# Nanobody substitutions at the surface of a GIY-YIG domain protein

The target is a bacterial GIY-YIG domain-containing protein, possibly one domain of it: MNEAILYILYSPLHKAIKIGISDISGRRFASHRTKGWILIKYWHFFERDKARQVESIVLNTLRQRHGHFLDKADMPQNGYTETFDASKITRRALIRMVNKAIKES

The starting binder is a nanobody (VHH): QVQLVETGGGLVQAGGSLRLSCAASGNTFGIFRMGWYRQAPGKQRELVAAILGDGGTYYADSVQGRFTISRDNAKNAVYLQMNSLTPEDTAVYFCNAAQISENEGVRIYIYWGQGTQVTVSS

Folding the sequences together gives this model.
């Protein structure tokens, strides 16, 4: 069993929102550090695969609504996270999108 | 920065009950999930029950309906009420907590207690 967190971060510097997953099961210490990013919200999952399904649904929805987002070349820090322009979606709308994806998964 | 102390383990007859306690101390701000894992001899450690900060609970199929997890927010403690125990419940039970911190980015910490032995005799 692999417990996980899906999270939303905001960067004031980049004016960007990032979505990602962190594995929190089985190890004494798990750390996810993103310099200059602020936590907006997180969701706990008892099954990592469900977290990945939710993330995929949300990312696909964002790409369809906002087209392709440029990832500012900070990708090496988060291998499967993607960033979005914070001016194009409110934090409340993004949270609702995640909650809807959780319910439909 | 968080210490977990388990109590309540011991020897009990099959069909009996035990109540485990786990108290968290130290810098407990941001703990969003507490729970119990167990490990029987020769087996992998498995999640038994968990309780989230919003009150959501989880139980492994093998304990559903027999075990109940609860919390006391004033004491930063969680409890595992174990009823209808069988020899298959014999294991070391570990309290576990997950904490999220926002210092210089987002960090997630996982804490484990030292474990408490539960032995169910036939």

The site includes target strand residues I5, L9, L39, Y42 and H44, loop residues M1, E3, I24 and F46, and a helix bearing H32 and R33. The nanobody's CDR1 and framework meet target E3, CDR2 covers target F46, and CDR3 reaches from target I24 to L39. Numbering runs sequentially along each chain and follows no antibody scheme.

All structures and binding outcomes here are computational predictions, and none has been measured. Each variant is built on and compared with the best design so far, called the parent.

## CDR3 and the neighboring aromatic residues

The first variant combines Y58->D in CDR2 with I108->V in CDR3. In the parent, Y58 rests on target M1 and F46, and I108 on target I5 and I24. Once both substitutions are introduced, the predicted interaction weakens sharply. No reliable pose emerges, so lost nonpolar surface is only a possible explanation.

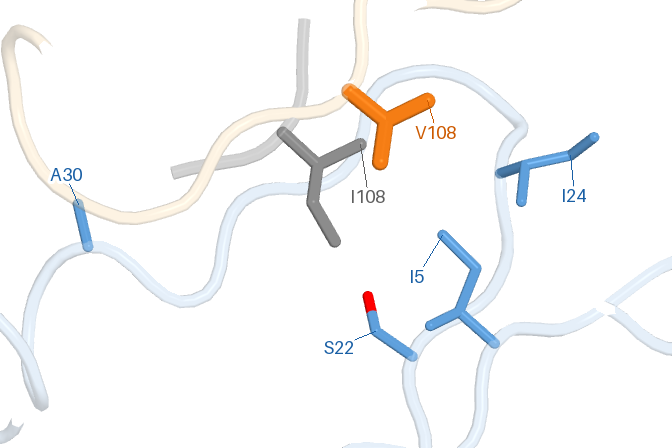
I108->V near target I5, I24 and A30, with the old side chain gray, the new one orange and target residues blue. Dashes in these pictures mark polar contacts in a single prediction; the discussion ignores those that don't recur across predictions.

V106->P and I110->L alter CDR3, where V106 contacts target L9 and L39, and I110 contacts target I24. In the model this variant looks like an improvement, and it becomes the parent. The pose shifts: P106 lies against target L9, F29 and R33, L110 stays on target I24, and binder I100 gains target F29. Proline may stiffen the loop in a shape that suits the helix, although neither substitution is tested alone.

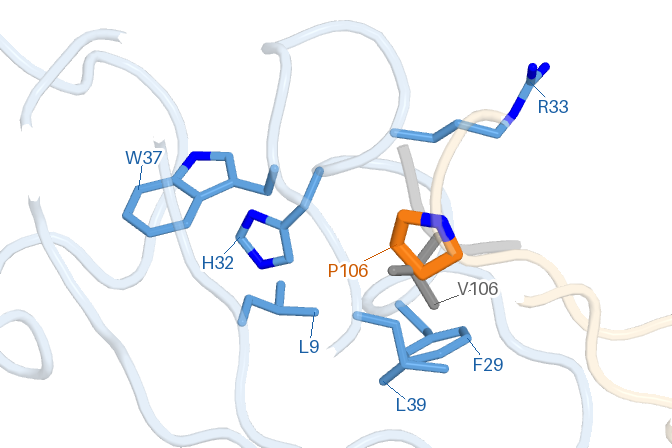
V106->P among target L9, F29, R33 and L39.

F32->W enlarges a CDR1 ring that touches target I5, I24, Y42 and H44, while I100->V shortens a CDR3 side chain on target F29, L39 and Y42. Predicted binding is worse than the parent's. W32 loses target I24 and V100 loses target L39, suggesting a less complete fit to this hydrophobic surface.

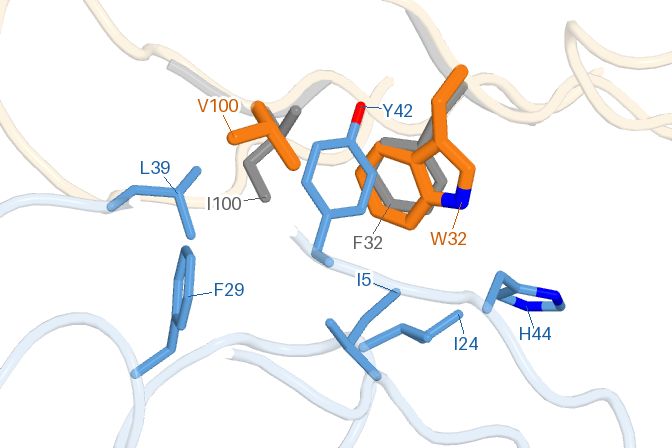
F32->W and I100->V with target I5, I24, F29, L39, Y42 and H44.

I100->V is next paired with P106->Y, replacing the proline that sits on target L9, F29 and R33. With these in place, the target is predicted to be engaged less well. Y106 hydrogen-bonds to the backbone of target F29, A30 and L39, but V100 retains only target Y42. The new bonds may not repay the packing lost at position 100.

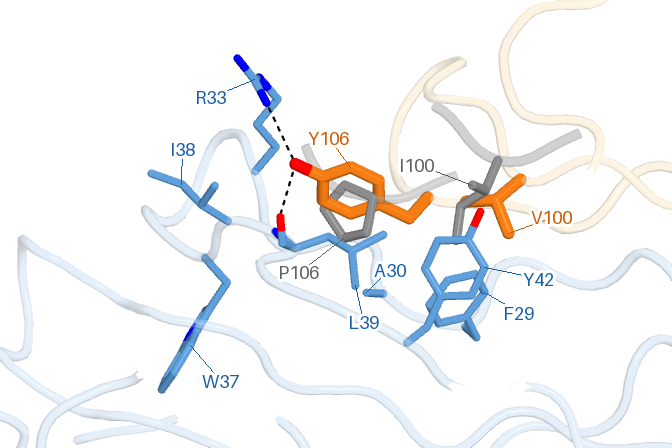
P106->Y and I100->V with target F29, A30, I38, L39 and Y42.

I100->P changes the same contact with target F29, L39 and Y42, and E104->V replaces a residue that grazes target R33. The computed comparison favors the parent by a wide margin. The variant has no dependable pose; proline at position 100 might distort the loop as well as remove packing.

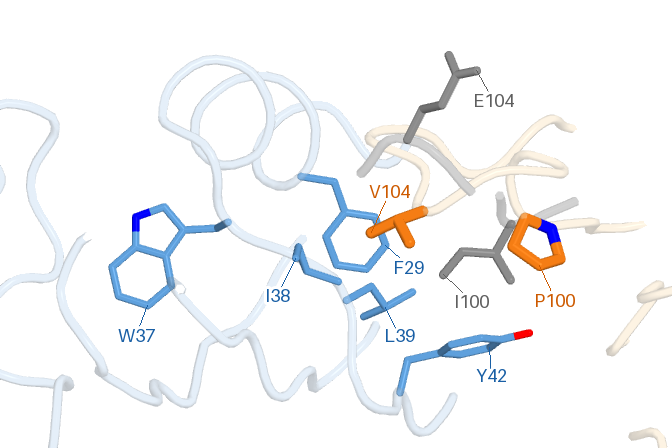
I100->P and E104->V near target F29, W37, L39 and Y42.

## CDR2 and the target's strands and loops

T57->R and Y58->I change adjacent CDR2 residues: T57 brushes target F46, and Y58 covers target M1 and F46. Once they are introduced, the modelled interaction weakens. R57 remains peripheral, I58 keeps target F46 but not M1, and binder A50 loses target F46. Isoleucine probably cannot span the surface that the tyrosine ring covers.

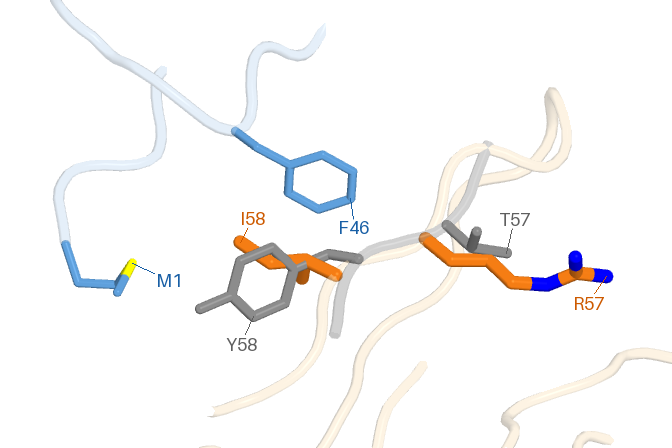
Y58->I and T57->R beside target M1 and F46.

Y58->L replaces that ring again, while L110->K replaces the leucine on target I24. This variant looks like a large step backward in the prediction, and no credible pose is found. Losing the ring or placing a charge beside a nonpolar residue could each contribute.

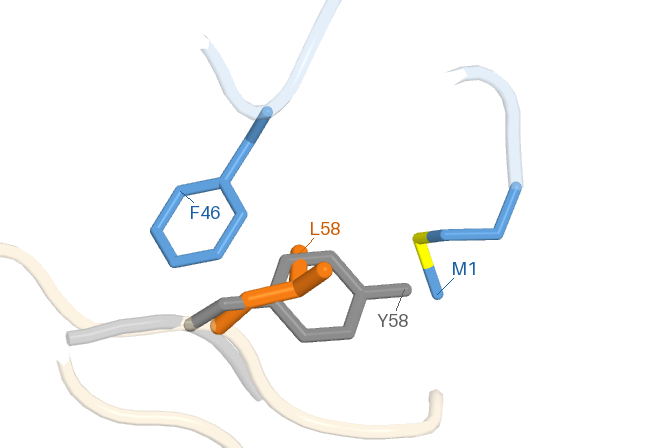
Y58->L beside target M1 and F46.

A50->L enlarges a residue on target F46, and I100->L rearranges the branching against target F29, L39 and Y42. Predicted binding is about equal to that of the parent, which is retained. L50 adds contact with target E3, and L100 keeps the isoleucine's partners. Position 100 appears to accept an aliphatic side chain of the same size.

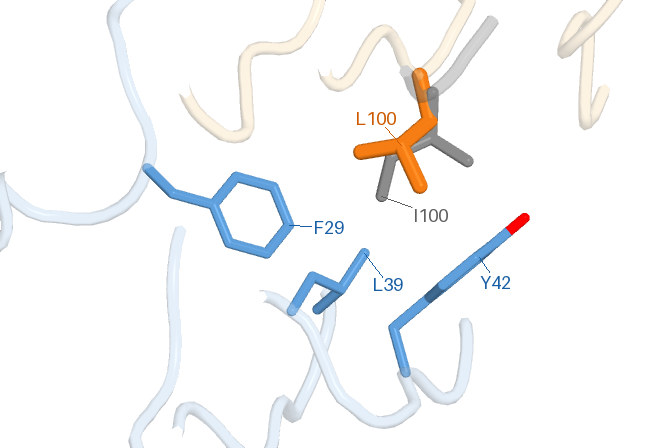
I100->L with target F29, L39 and Y42.

I100->W puts a large ring at that position, and L110->S puts a small polar group where leucine meets target I24. With both in place, predicted engagement is far poorer. Without a trustworthy pose the cause is unresolved, although tryptophan may be too bulky for the space.

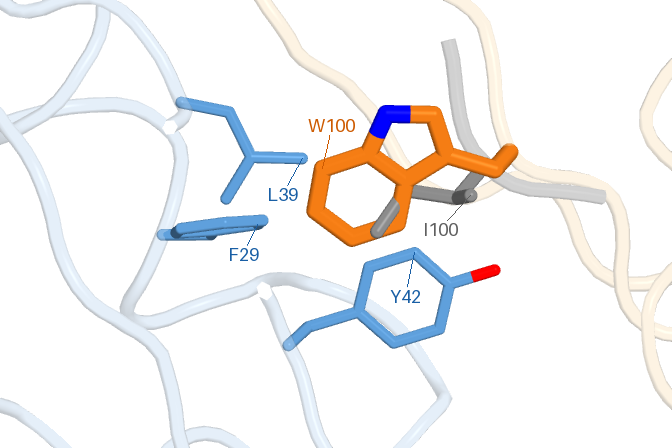
I100->W with target F29, L39 and Y42.

R33->H replaces the CDR1 arginine that forms a salt bridge with target E3, and L52->V shortens the CDR2 contact with target H44 and F46. The parent holds a large computed advantage, and the variant cannot be placed with confidence. Histidine is shorter and mostly neutral, so loss of the salt bridge is plausible, though reduced packing by valine may also matter.

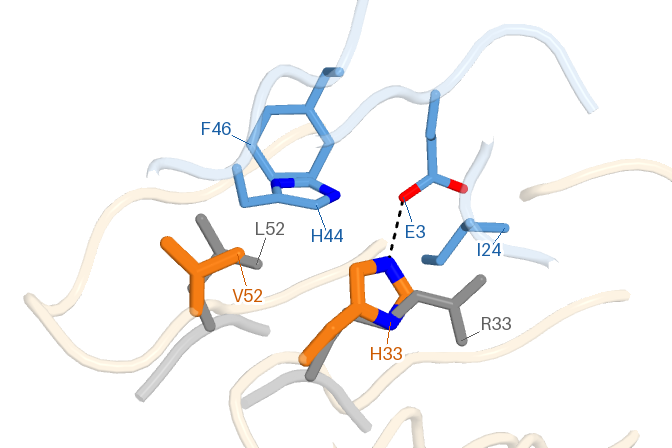
Binder R33->H and L52->V with target E3, I24, H44 and F46.

## The CDR3 tip and the target helix

G105->V and P106->D change the loop tip, where G105 skims target R33 and W37, and P106 contacts target L9, F29 and R33. With their introduction, the predicted interaction weakens. V105 takes up target L9 and L39, and D106 forms a salt bridge with target R28 and a backbone hydrogen bond with target F29. These contacts do not explain the decline, which may reflect the loss of proline's constraint.

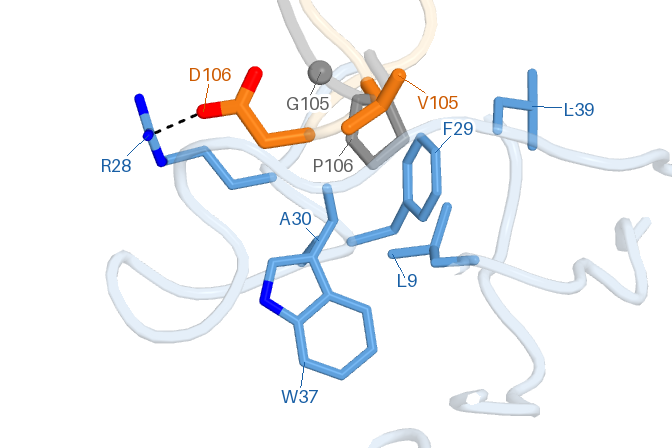
P106->D and G105->V with target L9, R28, F29 and L39, the old binder overlaid on the new pose.

G56->R adds a CDR2 side chain where there is no stable target contact, and R107->A removes a CDR3 arginine lying against target R33. The modelled variant looks like an improvement and becomes the parent. R56 hydrogen-bonds to the backbone of target H44, A107 only grazes target F29 and R33, and binder I108 gains target I5 and I24. The new bond, relief of repulsion between positive charges, or both could be responsible.

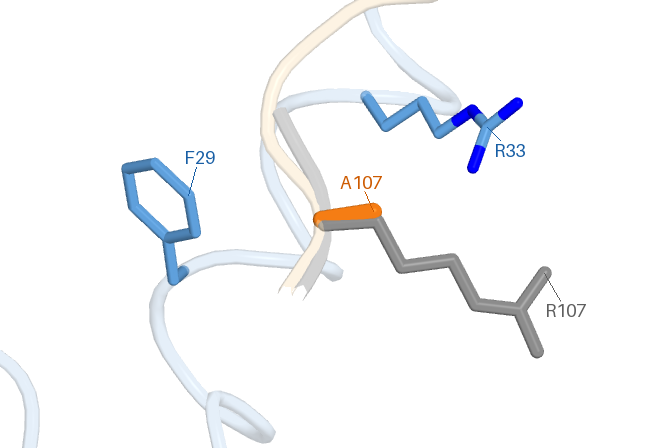
R107->A beside target F29 and R33.

G105->L and L110->N replace residues with light contacts in this parent, G105 to target R33 and W37, and L110 to target I24 and S25. Expected binding is about the same, so the parent stays. L105 leans on target R33, and N110 hydrogen-bonds to the backbone of target I24. Position 110 therefore seems not to require a hydrophobic residue.

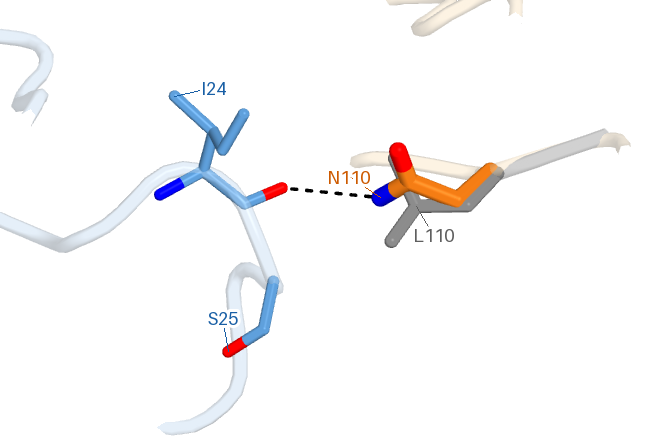
L110->N beside target I24 and S25.

T57->I and G105->S alter marginal contacts, the first with target F46 and the second with target R33 and W37. With these in place, the target is predicted to be engaged about as well, and neither is carried forward. I57 stays at the fringe and S105 has no consistent partner, suggesting that these positions contribute little.

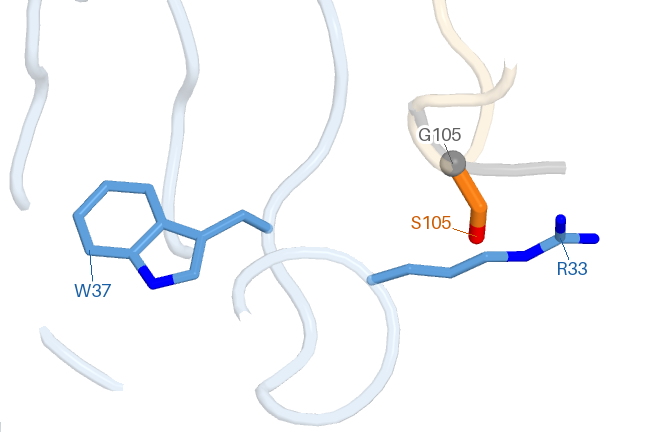
G105->S near target R33 and W37.

## The strand residues around target L39 and H44

S101->T and N103->G replace CDR3 residues that make no lasting target contact. The computed advantage goes to the variant, which becomes the parent. G103 forms a backbone-to-backbone hydrogen bond with target L39, which T101 lightly touches, and binder E102 spreads onto target I40, K41 and Y42. Glycine's flexibility may let the loop align with the strand, although a contribution from threonine cannot be excluded.

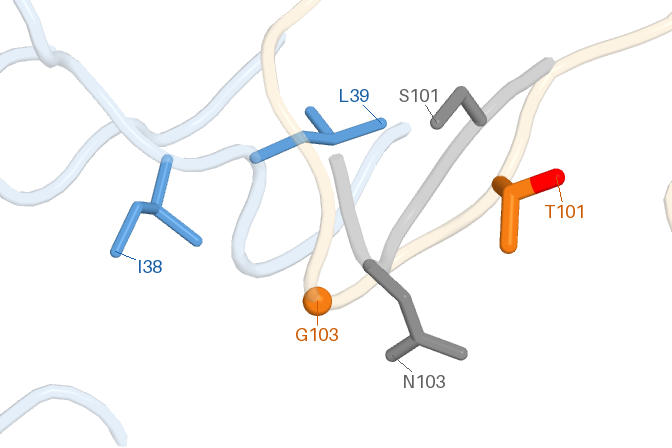
N103->G and S101->T with target I38 and L39, the old binder overlaid on the new pose.

R56->H replaces the arginine bonded to the target H44 backbone, and P106->Q the proline now seated on target L9, F29, H32 and R33. Once both are introduced, the predicted interaction weakens greatly. H56 finds no steady partner, while Q106 bonds to the target L39 backbone but gives up target L9 and H32. Histidine's shorter reach and a looser loop may both be costly.

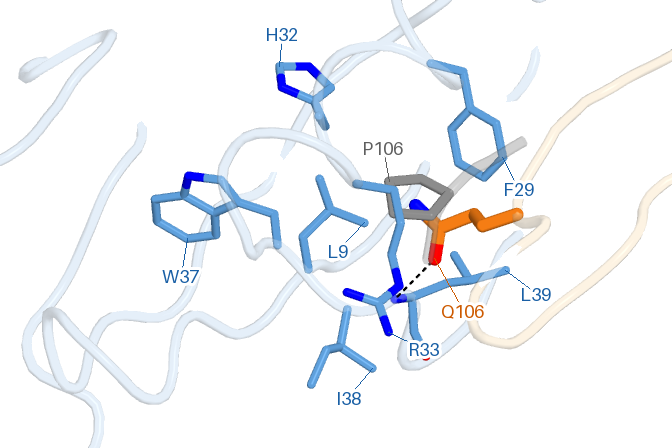
P106->Q among target L9, F29, H32, R33 and L39.

E102->R reverses the charge of a residue lying along target L39 to Y42, and I108->L reshapes the contact with target I5, I24, G26 and F29. The prediction looks like a wash, and the parent is kept. R102 retains only target L39, and binder G103 and E104 lose their backbone bonds to it. New hydrogen bonds from the L108 backbone to target F29 and from the binder P106 backbone to target T34 may compensate.

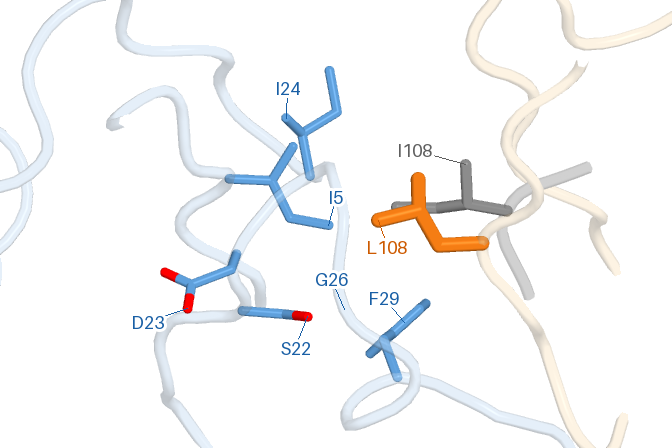
I108->L with target I5, I24, G26 and F29.

R56->L and G103->D replace residues that bond to the target backbone at H44 and L39, respectively. Predicted binding falls below the parent's. L56 only brushes target F46, D103 makes no stable contact, and binder E102 leaves target I40, K41 and Y42. The lost hydrogen bonds and strand packing are a likely cause, though the substitutions cannot be separated.

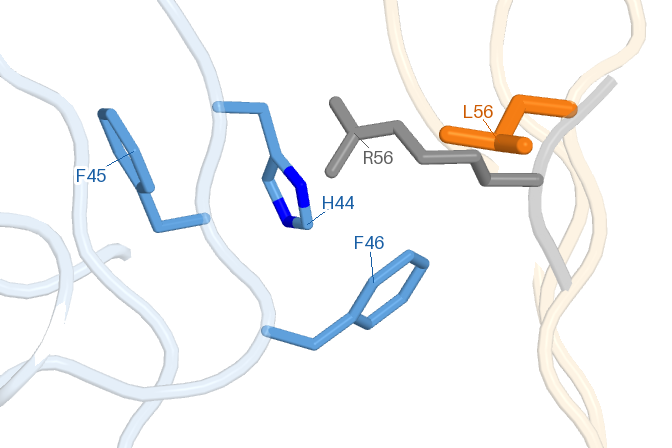
R56->L near target H44, F45 and F46.

Y58->K replaces the ring on target M1 and F46, and A107->I enlarges a residue that grazes target F29 and R33. With both in place, modelled engagement is poorer than the parent's. K58 keeps target F46 and forms a salt bridge with target E47 but loses target M1. I107 remains peripheral, and binder E102 again loses target I40, K41 and Y42. The added charge pair apparently does not offset the lost packing.

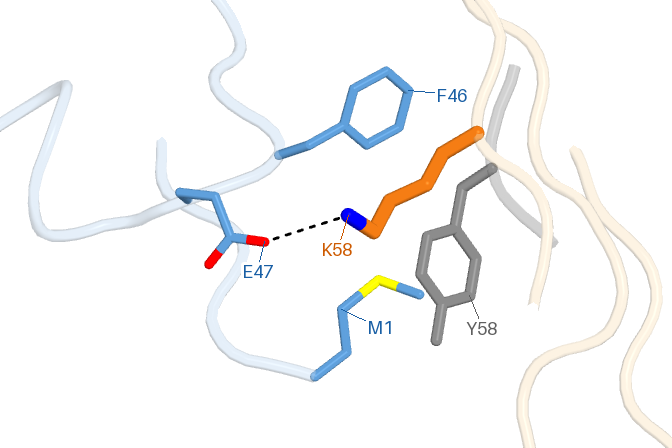
Y58->K with target M1, F46 and E47.

## The complete interface

The best design carries G56->R, S101->T, N103->G, V106->P, R107->A and I110->L. It is predicted to bind far better than the starting nanobody, and its interface is modelled with confidence.

Its sequence is: QVQLVETGGGLVQAGGSLRLSCAASGNTFGIFRMGWYRQAPGKQRELVAAILGDGRTYYADSVQGRFTISRDNAKNAVYLQMNSLTPEDTAVYFCNAAQITEGEGPAIYLYWGQGTQVTVSS

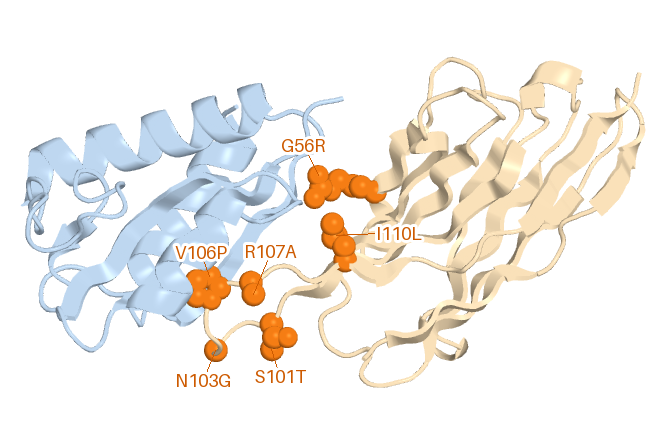
The final complex, with the target pale blue, the binder pale orange and side chains that differ from the start as orange spheres.

The predictions favor a binder with closely fitted nonpolar side chains: F32 on target Y42 and H44, L52 and Y58 around target F46, I100 on target F29, L39 and Y42, and I108 near target I24. Position 100 is best served by isoleucine or leucine, and every variant that replaces the tyrosine at 58 fares worse. Around this core, the predictions favor arginine at binder position 33 to pair with target E3, and at 56 to reach the target H44 backbone. In CDR3 they favor glycine at 103 beside the strand, proline at 106 against the helix, and a small neutral residue at 107 near target R33. Binder positions 57, 105 and 110 appear more permissive.

Because the substitutions come in pairs, these preferences are inferences. The predictions argue against shrinking or greatly enlarging residue 100, shortening the arginines at binder positions 33 and 56, and trading Y58 or P106 for an extra salt bridge or hydrogen bond.